Some protein surfaces set a mixed chemical problem: greasy side chains to cover, charges of both signs around them, and stretches of exposed backbone that want hydrogen-bonding partners. How can one small protein satisfy all three at once? The target here is aldoketomutase from Lichenibacterium, and the binder is an 80-residue minibinder. Structures and rankings alike are computed estimates of interface quality; no experiment stands behind them.

Target sequence: MAKPVHSMIRVRDEKRSTDYYARAFGLEQAEKFDFDGFALIYLRHPSSPFELELTVNKDQAKPYDLGDGYGHLAVVVDDVDAEHARFEREGFPATAPKDFKHEGRTLARFFFATDPDGYKIEVIQKGGRFG
Starting binder: SREEVLRMYKYLRNWIAEENYSGVRNYTEGELYDDSPEMARHKREFLRKFKEAVKRGASKEELRALAEELTRQLLEVLAQ

The predicted pose of the binder on its target:
Amino acid sequence: MAKPVHSMIRVRDEKRSTDYYARAFGLEQAEKFDFDGFALIYLRHPSSPFELELTVNKDQAKPYDLGDGYGHLAVVVDDVDAEHARFEREGFPATAPKDFKHEGRTLARFFFATDPDGYKIEVIQKGGRFG
Amino acid sequence: SREEVLRMYKYLRNWIAEENYSGVRNYTEGELYDDSPEMARHKREFLRKFKEAVKRGASKEELRALAEELTRQLLEVLAQ
């Protein structure tokens, strides 16, 4: 039986990304492994063992091309509208909150955040299908 | 709203200046969830044009012009 433990993204700048995830999502640095040429950083919310792994290649000069096949990480929050208002005040890029509907039924209320490297994070209202 | 459209343009312009074209595409994809089908149509067309322009190596000026065109189109929809 497999148990998911982390998902990885490549980021250009260690401090920019760790600051962003801490401020935007409350993810704390759980561990960092520093190698010749790159570092691996594991970010975790205190309420979950799942981690976001950052791979920081030290010589990456240009933004990564994320391709058109990447999806997004999803998180749940206590109050999605309040969280969105906070994102606007802090200047974190975010889309307006919307209702996700299937055949007329609202499955979730959500917005997307875009991180400093362009990765999309889905921010979902707690209390529905997803949490 | 007009403020939301102008904010979107600011983000697109900043991503283009950084050459973070994946950020432009991913942010715009998230904006396709729009209450207005006409607004969403313009965003879809921009996304198609932007992806093609990046693939062919377009300059930052051309890419910025696409974002400016989208902004104008969305503001025109709001004015109707």

On the target, P93, A94, F110 and F112 offer nonpolar surface, E88, D65 and D68 carry negative charge, and R12, R16, K98, K101 and K120 carry positive charge. The starting binder meets them mostly through its first two helices and the loops beside them. Each trial below changes the running best, and an edit is carried forward only if the result ranks better.

### G30F

What happens when the binder's G30, in helix 2, becomes a phenylalanine? The edited design ranks far worse, and G30 stays. Glycine has only light contact with the target's T95, F112 and K120. With F30 the model no longer places the complex confidently, so there are no new contacts to read. The likely problem is size: a large ring may not fit where there was no side chain at all.

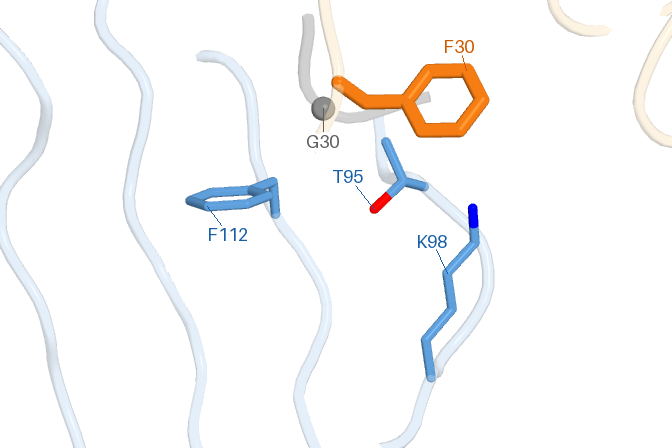
G30F, with the old residue in gray, the new one in orange and the target's T95, K98 and F112 in blue. The close-ups each come from a single predicted structure, whose polar contacts are dashed; the text goes by what most predictions agree on, which may be fewer bonds.

### E18W

Helix 1 of the binder carries E18 near its end. Would tryptophan serve better there? Predicted affinity decreases sharply, and the edit is dropped. E18 lies near the target's R12, R16, P63 and P116, touching them only lightly. W18 leaves the model without a trustworthy placement. One plausible reason is charge: the edit removes a negative group from beside two arginines.

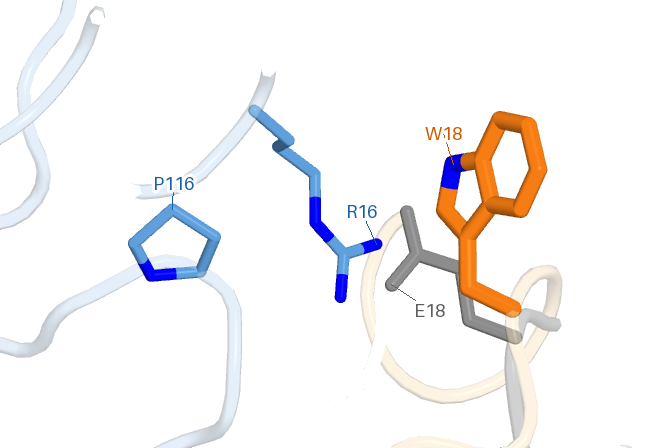
E18W, shown with the target's R16 and P116.

### E19R

One residue on, in the loop after helix 1, what does reversing the charge with E19R do? The edited design is expected to be a weaker binder, so E19 remains. Yet the contacts hardly differ: glutamate and arginine each make only slight contact with the target's P63. Nothing in them explains the result.

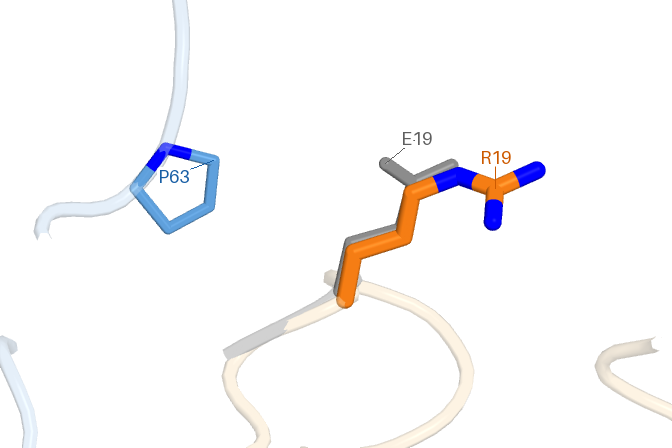
E19R, shown with the target's P63.

### E29K

Here is another charge reversal, this time in helix 2: how does E29K fare? It is inferior by the score, and the running best is unchanged. E29 sits lightly against the target's K120; K29 touches both K120 and D68. There are gains elsewhere, as the binder's Y27 packs against P93 and its K51 forms a salt bridge with D68. They don't rescue the ranking, perhaps because a lysine now sits beside the target's K120, positive against positive.

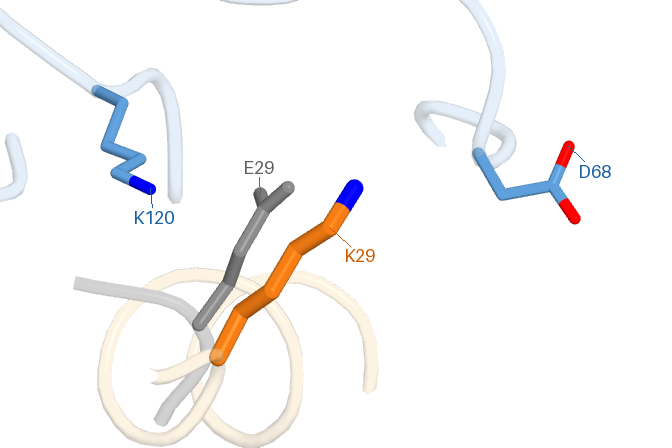
E29K, shown with the target's D68 and K120.

### E19P/G23A

Two edits arrive together: E19P in the loop and G23A in helix 2. What is their joint effect? The predicted effect is negative, and neither is kept. Both positions keep the same faint contacts, E19P with the target's P63 and G23A with T114 and G118. Elsewhere the binder's E4 packs on A96, Y11 reaches F92, and E18 pairs with R12, but N20 loses its hydrogen bond to the backbone of P116. That loss may matter, though the pair can't show which edit is responsible.

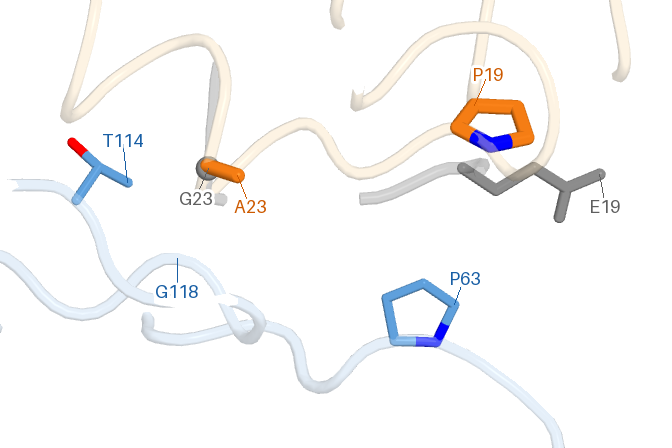
E19P/G23A, shown with the target's P63, T114 and G118.

### Y33H

Y33 sits in the loop after helix 2. Can histidine, a smaller and more polar ring, take its place? The edited design ranks worse, and the tyrosine stays. Y33 packs against the target's K98, F110 and F112, while H33 keeps K98 and F110 but loses F112. A smaller, more polar ring probably covers this aromatic surface less well.

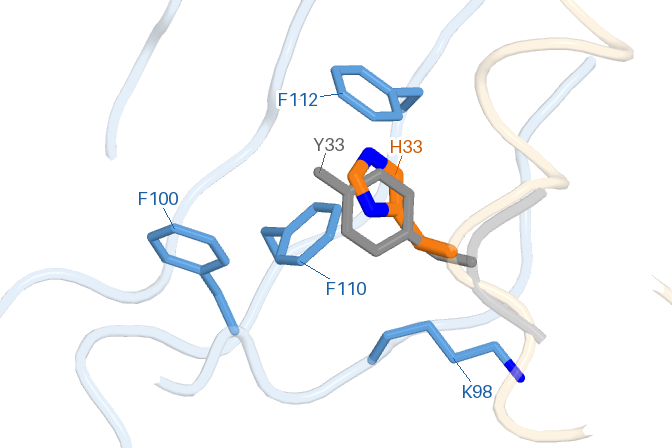
Y33H, shown with the target's K98, F100, F110 and F112.

### S22D

Serine and aspartate are both small and polar. Is S22D, in helix 2, therefore a harmless swap? Predicted affinity decreases, and S22 is retained. Either side chain can hydrogen-bond to the backbone of the target's L66 and pack against that residue. But D22 also brings a negative charge close to the target's D65, and that repulsion is the likeliest cost.

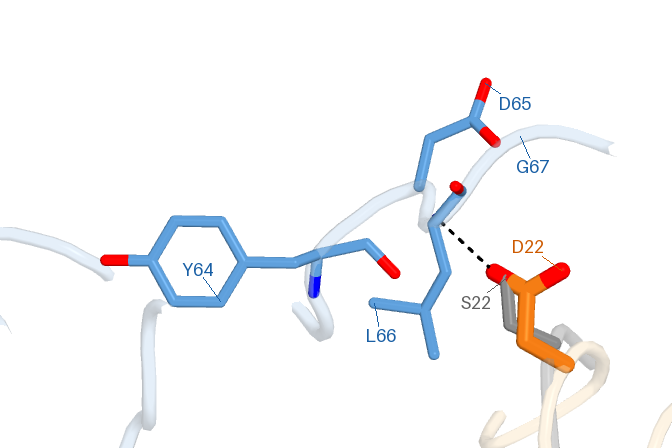
S22D, shown with the target's Y64, D65, L66 and G67.

### S22F/Y33F

What if the same serine becomes phenylalanine while Y33 loses only its hydroxyl, as S22F/Y33F? The pair is expected to be a much weaker binder and goes no further. S22 had its hydrogen bond to the backbone of L66, and Y33 its packing on K98, F110 and F112; the edited complex has no reliable placement in which to look for either. F22 can't make the side-chain hydrogen bond that serine made, which may contribute, but the two edits are not separated.

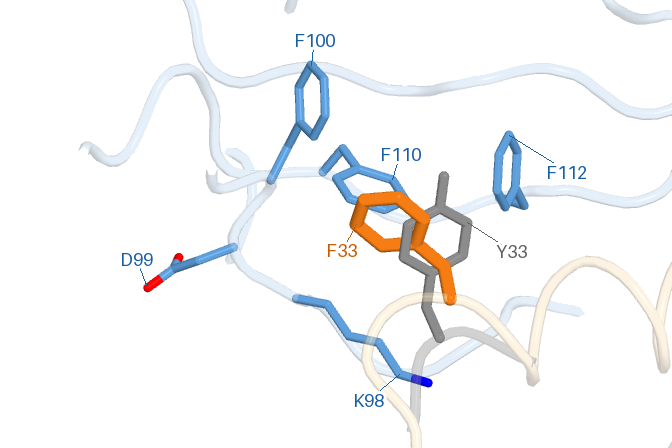
Y33F, from the S22F/Y33F pair, shown with the target's K98, D99, F100, F110 and F112.

### T28V/R64L

Now consider two positions with no steady contact to the target, T28 in helix 2 and R64 in helix 4. Can T28V/R64L matter at all? The pair ranks better, and both edits enter the running best. V28 and L64 still don't touch the target steadily. The one contact gained is a salt bridge between the binder's K51 and the target's D68. Any benefit from the edits is probably indirect, perhaps through the binder's own packing, and its split between them is unknown.

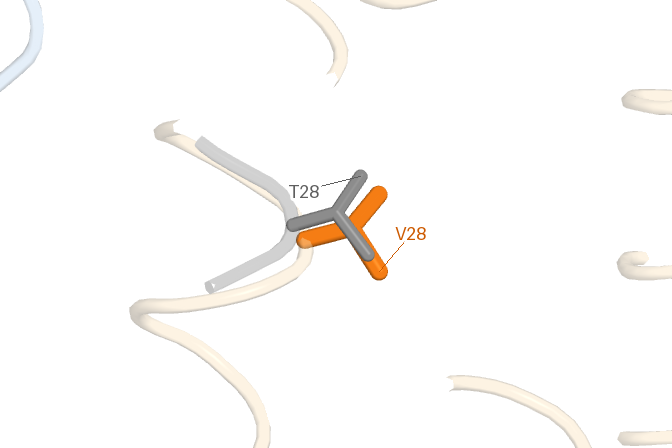
T28V, with no target residue close enough to be drawn.

### N20T

Returning to the loop after helix 1, can threonine replace N20? The edited design is inferior by the score, so N20 stays. Asparagine's side chain hydrogen-bonds to the backbone of the target's P116; T20 packs on D117 instead. Farther off, E31 loses a backbone hydrogen bond to K98, and Y33 its packing on the same lysine. The shorter side chain probably can't replace what asparagine's amide provides.

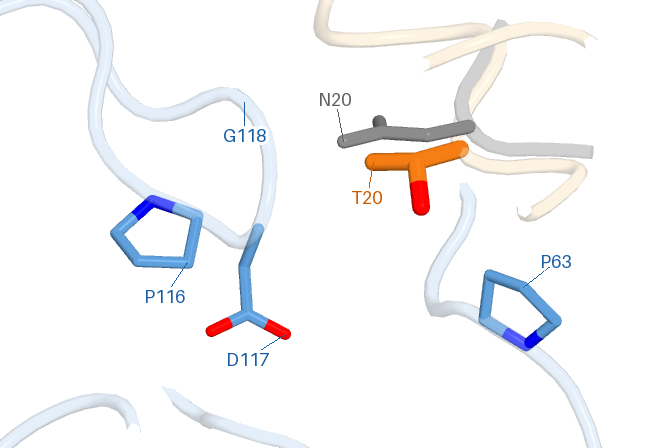
N20T, shown with the target's P63, P116, D117 and G118.

### N20F/Y27W

What do larger aromatic groups do in N20F/Y27W, one in the loop and one in helix 2? Predicted affinity falls steeply, and both edits are rejected. In the running best, N20 bonds to the backbone of P116, while Y27 packs on P93, A94 and T95 and hydrogen-bonds to the backbone of A94. The altered complex can't be placed with confidence. F20 has no polar group to replace the amide, a possible part of the trouble, but the share of each edit is unresolved.

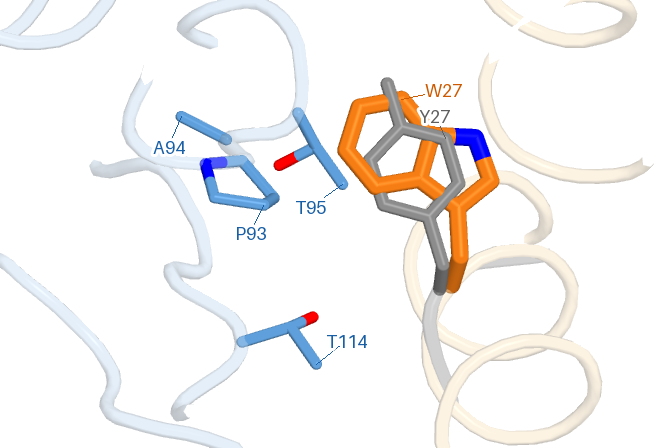
Y27W, from the N20F/Y27W pair, shown with the target's P93, A94, T95 and T114.

### N26W/Y27L

Neighbors in helix 2 change next. How does N26W/Y27L rank? Far worse, and the running best keeps N26 and Y27. N26 hydrogen-bonds to the backbone of the target's G118, and Y27 does the same at A94 while packing on P93, A94 and T95. No dependable arrangement emerges after the edits. Leucine can't supply a side-chain hydrogen bond, which may be one cost, though the tryptophan could matter as much.

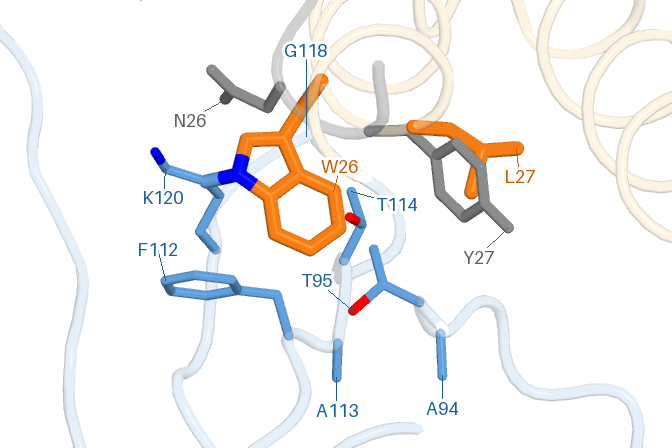
N26W/Y27L, shown with the target's A94, T95, F112, A113, T114, G118 and K120.

### E19Y/S22L

Would more nonpolar surface help at E19 and S22, as E19Y/S22L? By the score, the result is greatly inferior, and both edits are set aside. E19 packs on P63 in the running best, and S22 both packs on L66 and bonds to its backbone. Once again the model gives no clear placement. L22 lacks a polar group for that hydrogen bond, a reasonable suspect but not one this pair isolates.

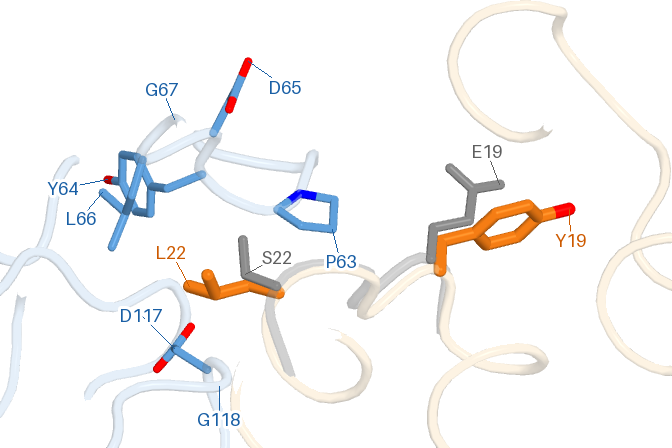
E19Y/S22L, shown with the target's P63, Y64, D65, L66, G67, D117 and G118.

### R25K/G30A

Both edits in R25K/G30A fall in helix 2, and both are modest in size. What do they do together? The predicted effect is positive, and both are carried forward. K25 keeps the hydrogen bond to the backbone of the target's G67 and adds a salt bridge with D68, while A30 packs on F112. N26 also gains packing on K120, and K51 gives up its bond with D68. A small methyl group may suit position 30 where a large ring did not, but credit can't be divided between the edits.

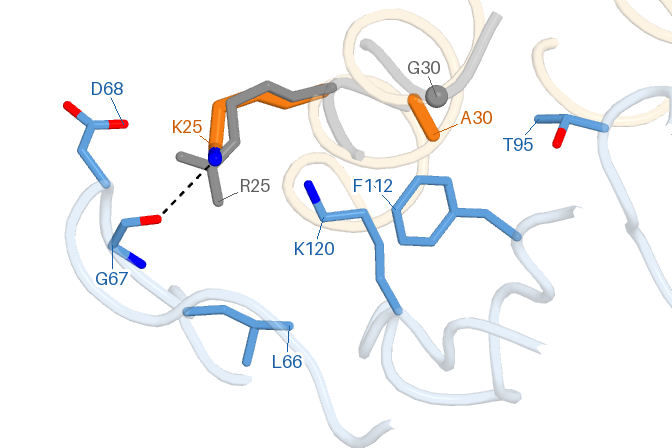
R25K/G30A, shown with the target's L66, G67, D68, T95, F112 and K120.

### R7E/Y33R

What follows from reversing one charge in helix 1 and adding another in the loop, as R7E/Y33R? The design ranks worse, and neither edit is kept. R7 forms a salt bridge with the target's E88, whereas E7 sets two negative charges near each other. Y33 packs on K98, F100 and F110, and its side chain hydrogen-bonds to the backbone of K101; R33 keeps only packing on F100. Repulsion at E88 is a likely cost, but the pair doesn't show how much each edit matters.

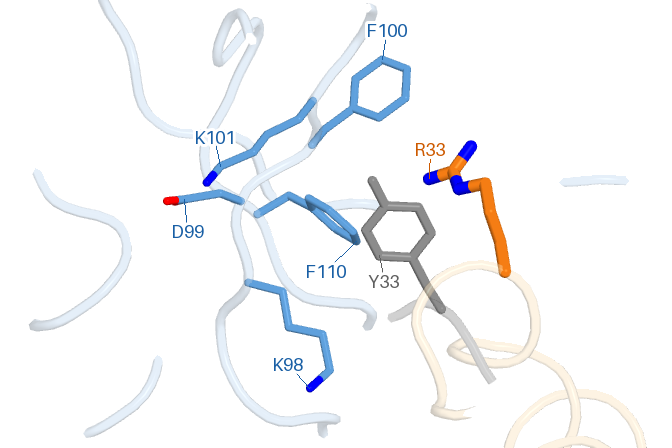
Y33R, from the R7E/Y33R pair, shown with the target's K98, D99, F100, K101 and F110.

### V28M/E31L

How do two nonpolar replacements in helix 2, V28M/E31L, compare with the running best? They are expected to make a weaker binder, so V28 and E31 stay. M28 still has no steady contact, and L31 packs on T95 as E31 did. The larger change is at Y27, which loses its hydrogen bond to A94 and its packing on A94 and T95. That loss may explain the ranking, though which edit causes it is unclear.

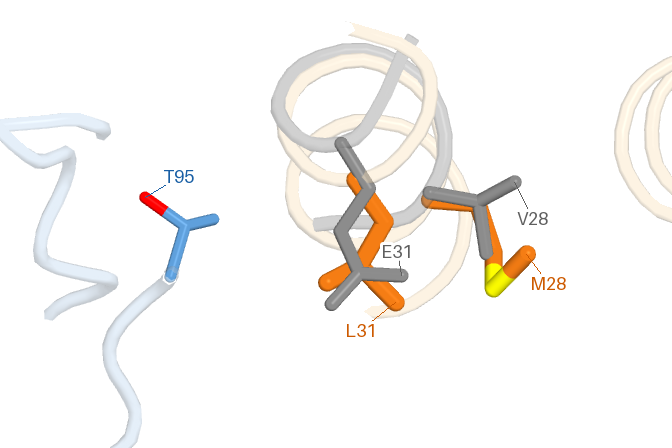
V28M/E31L, shown with the target's T95.

### Y11F

Y11F removes a single hydroxyl from helix 1. Is it missed? Predicted affinity decreases, and Y11 remains. Both rings pack on the target's P93, so the listed contacts don't account for the difference. The hydroxyl is the only group lost, but its role isn't visible here.

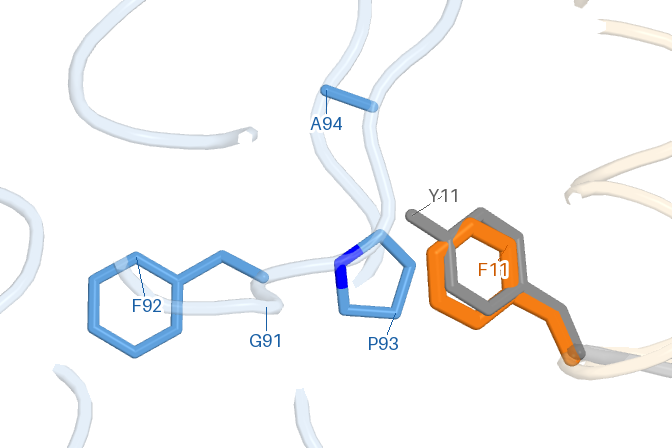
Y11F, shown with the target's G91, F92, P93 and A94.

### G23A

What does G23A do in helix 2 when tried without E19P? It is superior by the score and joins the running best. Alanine makes the same slight contacts with T114 and G118 as glycine, so the interface doesn't explain the gain. Alanine generally favors a helix more than glycine does, which may help the binder hold its shape. The result also casts some suspicion on E19P in the earlier pair, although the background has changed since then.

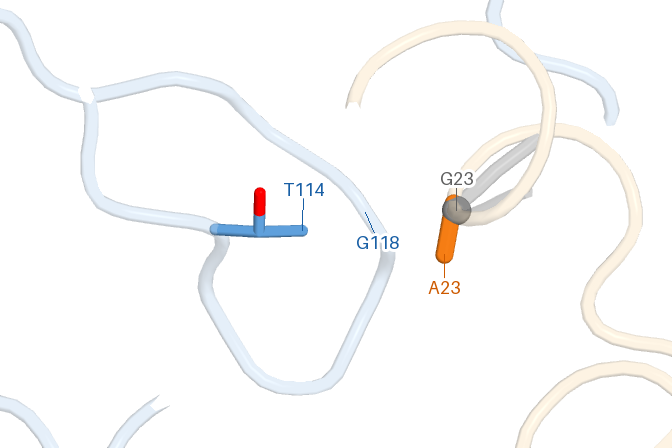
G23A, shown with the target's T114 and G118.

### The final design

The overall best is this last design, which carries G23A, R25K, T28V, G30A and R64L. It ranks far better than the start.

Final binder: SREEVLRMYKYLRNWIAEENYSAVKNYVEAELYDDSPEMARHKREFLRKFKEAVKRGASKEELLALAEELTRQLLEVLAQ

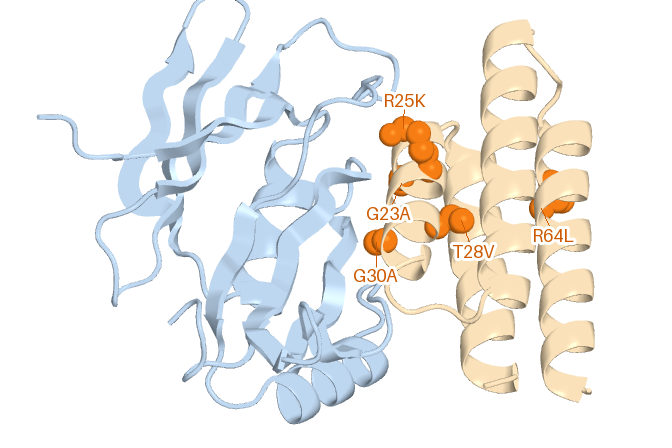
The whole final complex, with the target in pale blue, the binder in pale orange and the side chains that differ from the start as orange spheres.

### What this target wants

The predictions favor a binder that matches each part of the surface with its own chemistry. Near the target's P93, A94 and T95 they favor tyrosines: Y11 ranks above phenylalanine, and Y27 does worse as tryptophan or leucine, though only in pairs. W15, never varied, packs on P93 and T114. Y33 suits the surface around K98, F100 and F110; histidine ranks worse alone, and phenylalanine and arginine do so in pairs.

Exposed backbone calls for small or medium polar side chains: N20 at P116, S22 at L66, K25 at G67 and N26 at G118. Nonpolar replacements at N20, S22 and N26 appear only in pairs, all ranking far worse. Charge should oppose charge, as with R7 at E88. The predictions disfavor an acid at position 22, near D65, and a lysine at position 29, near K120.

Small residues suit the tight places. Alanine is favored at position 23 and, alongside R25K, at position 30, where phenylalanine ranks far worse. Positions away from the target can matter too, as T28V/R64L suggests. Above all, avoid adding bulk or grease where a small or polar group already fits.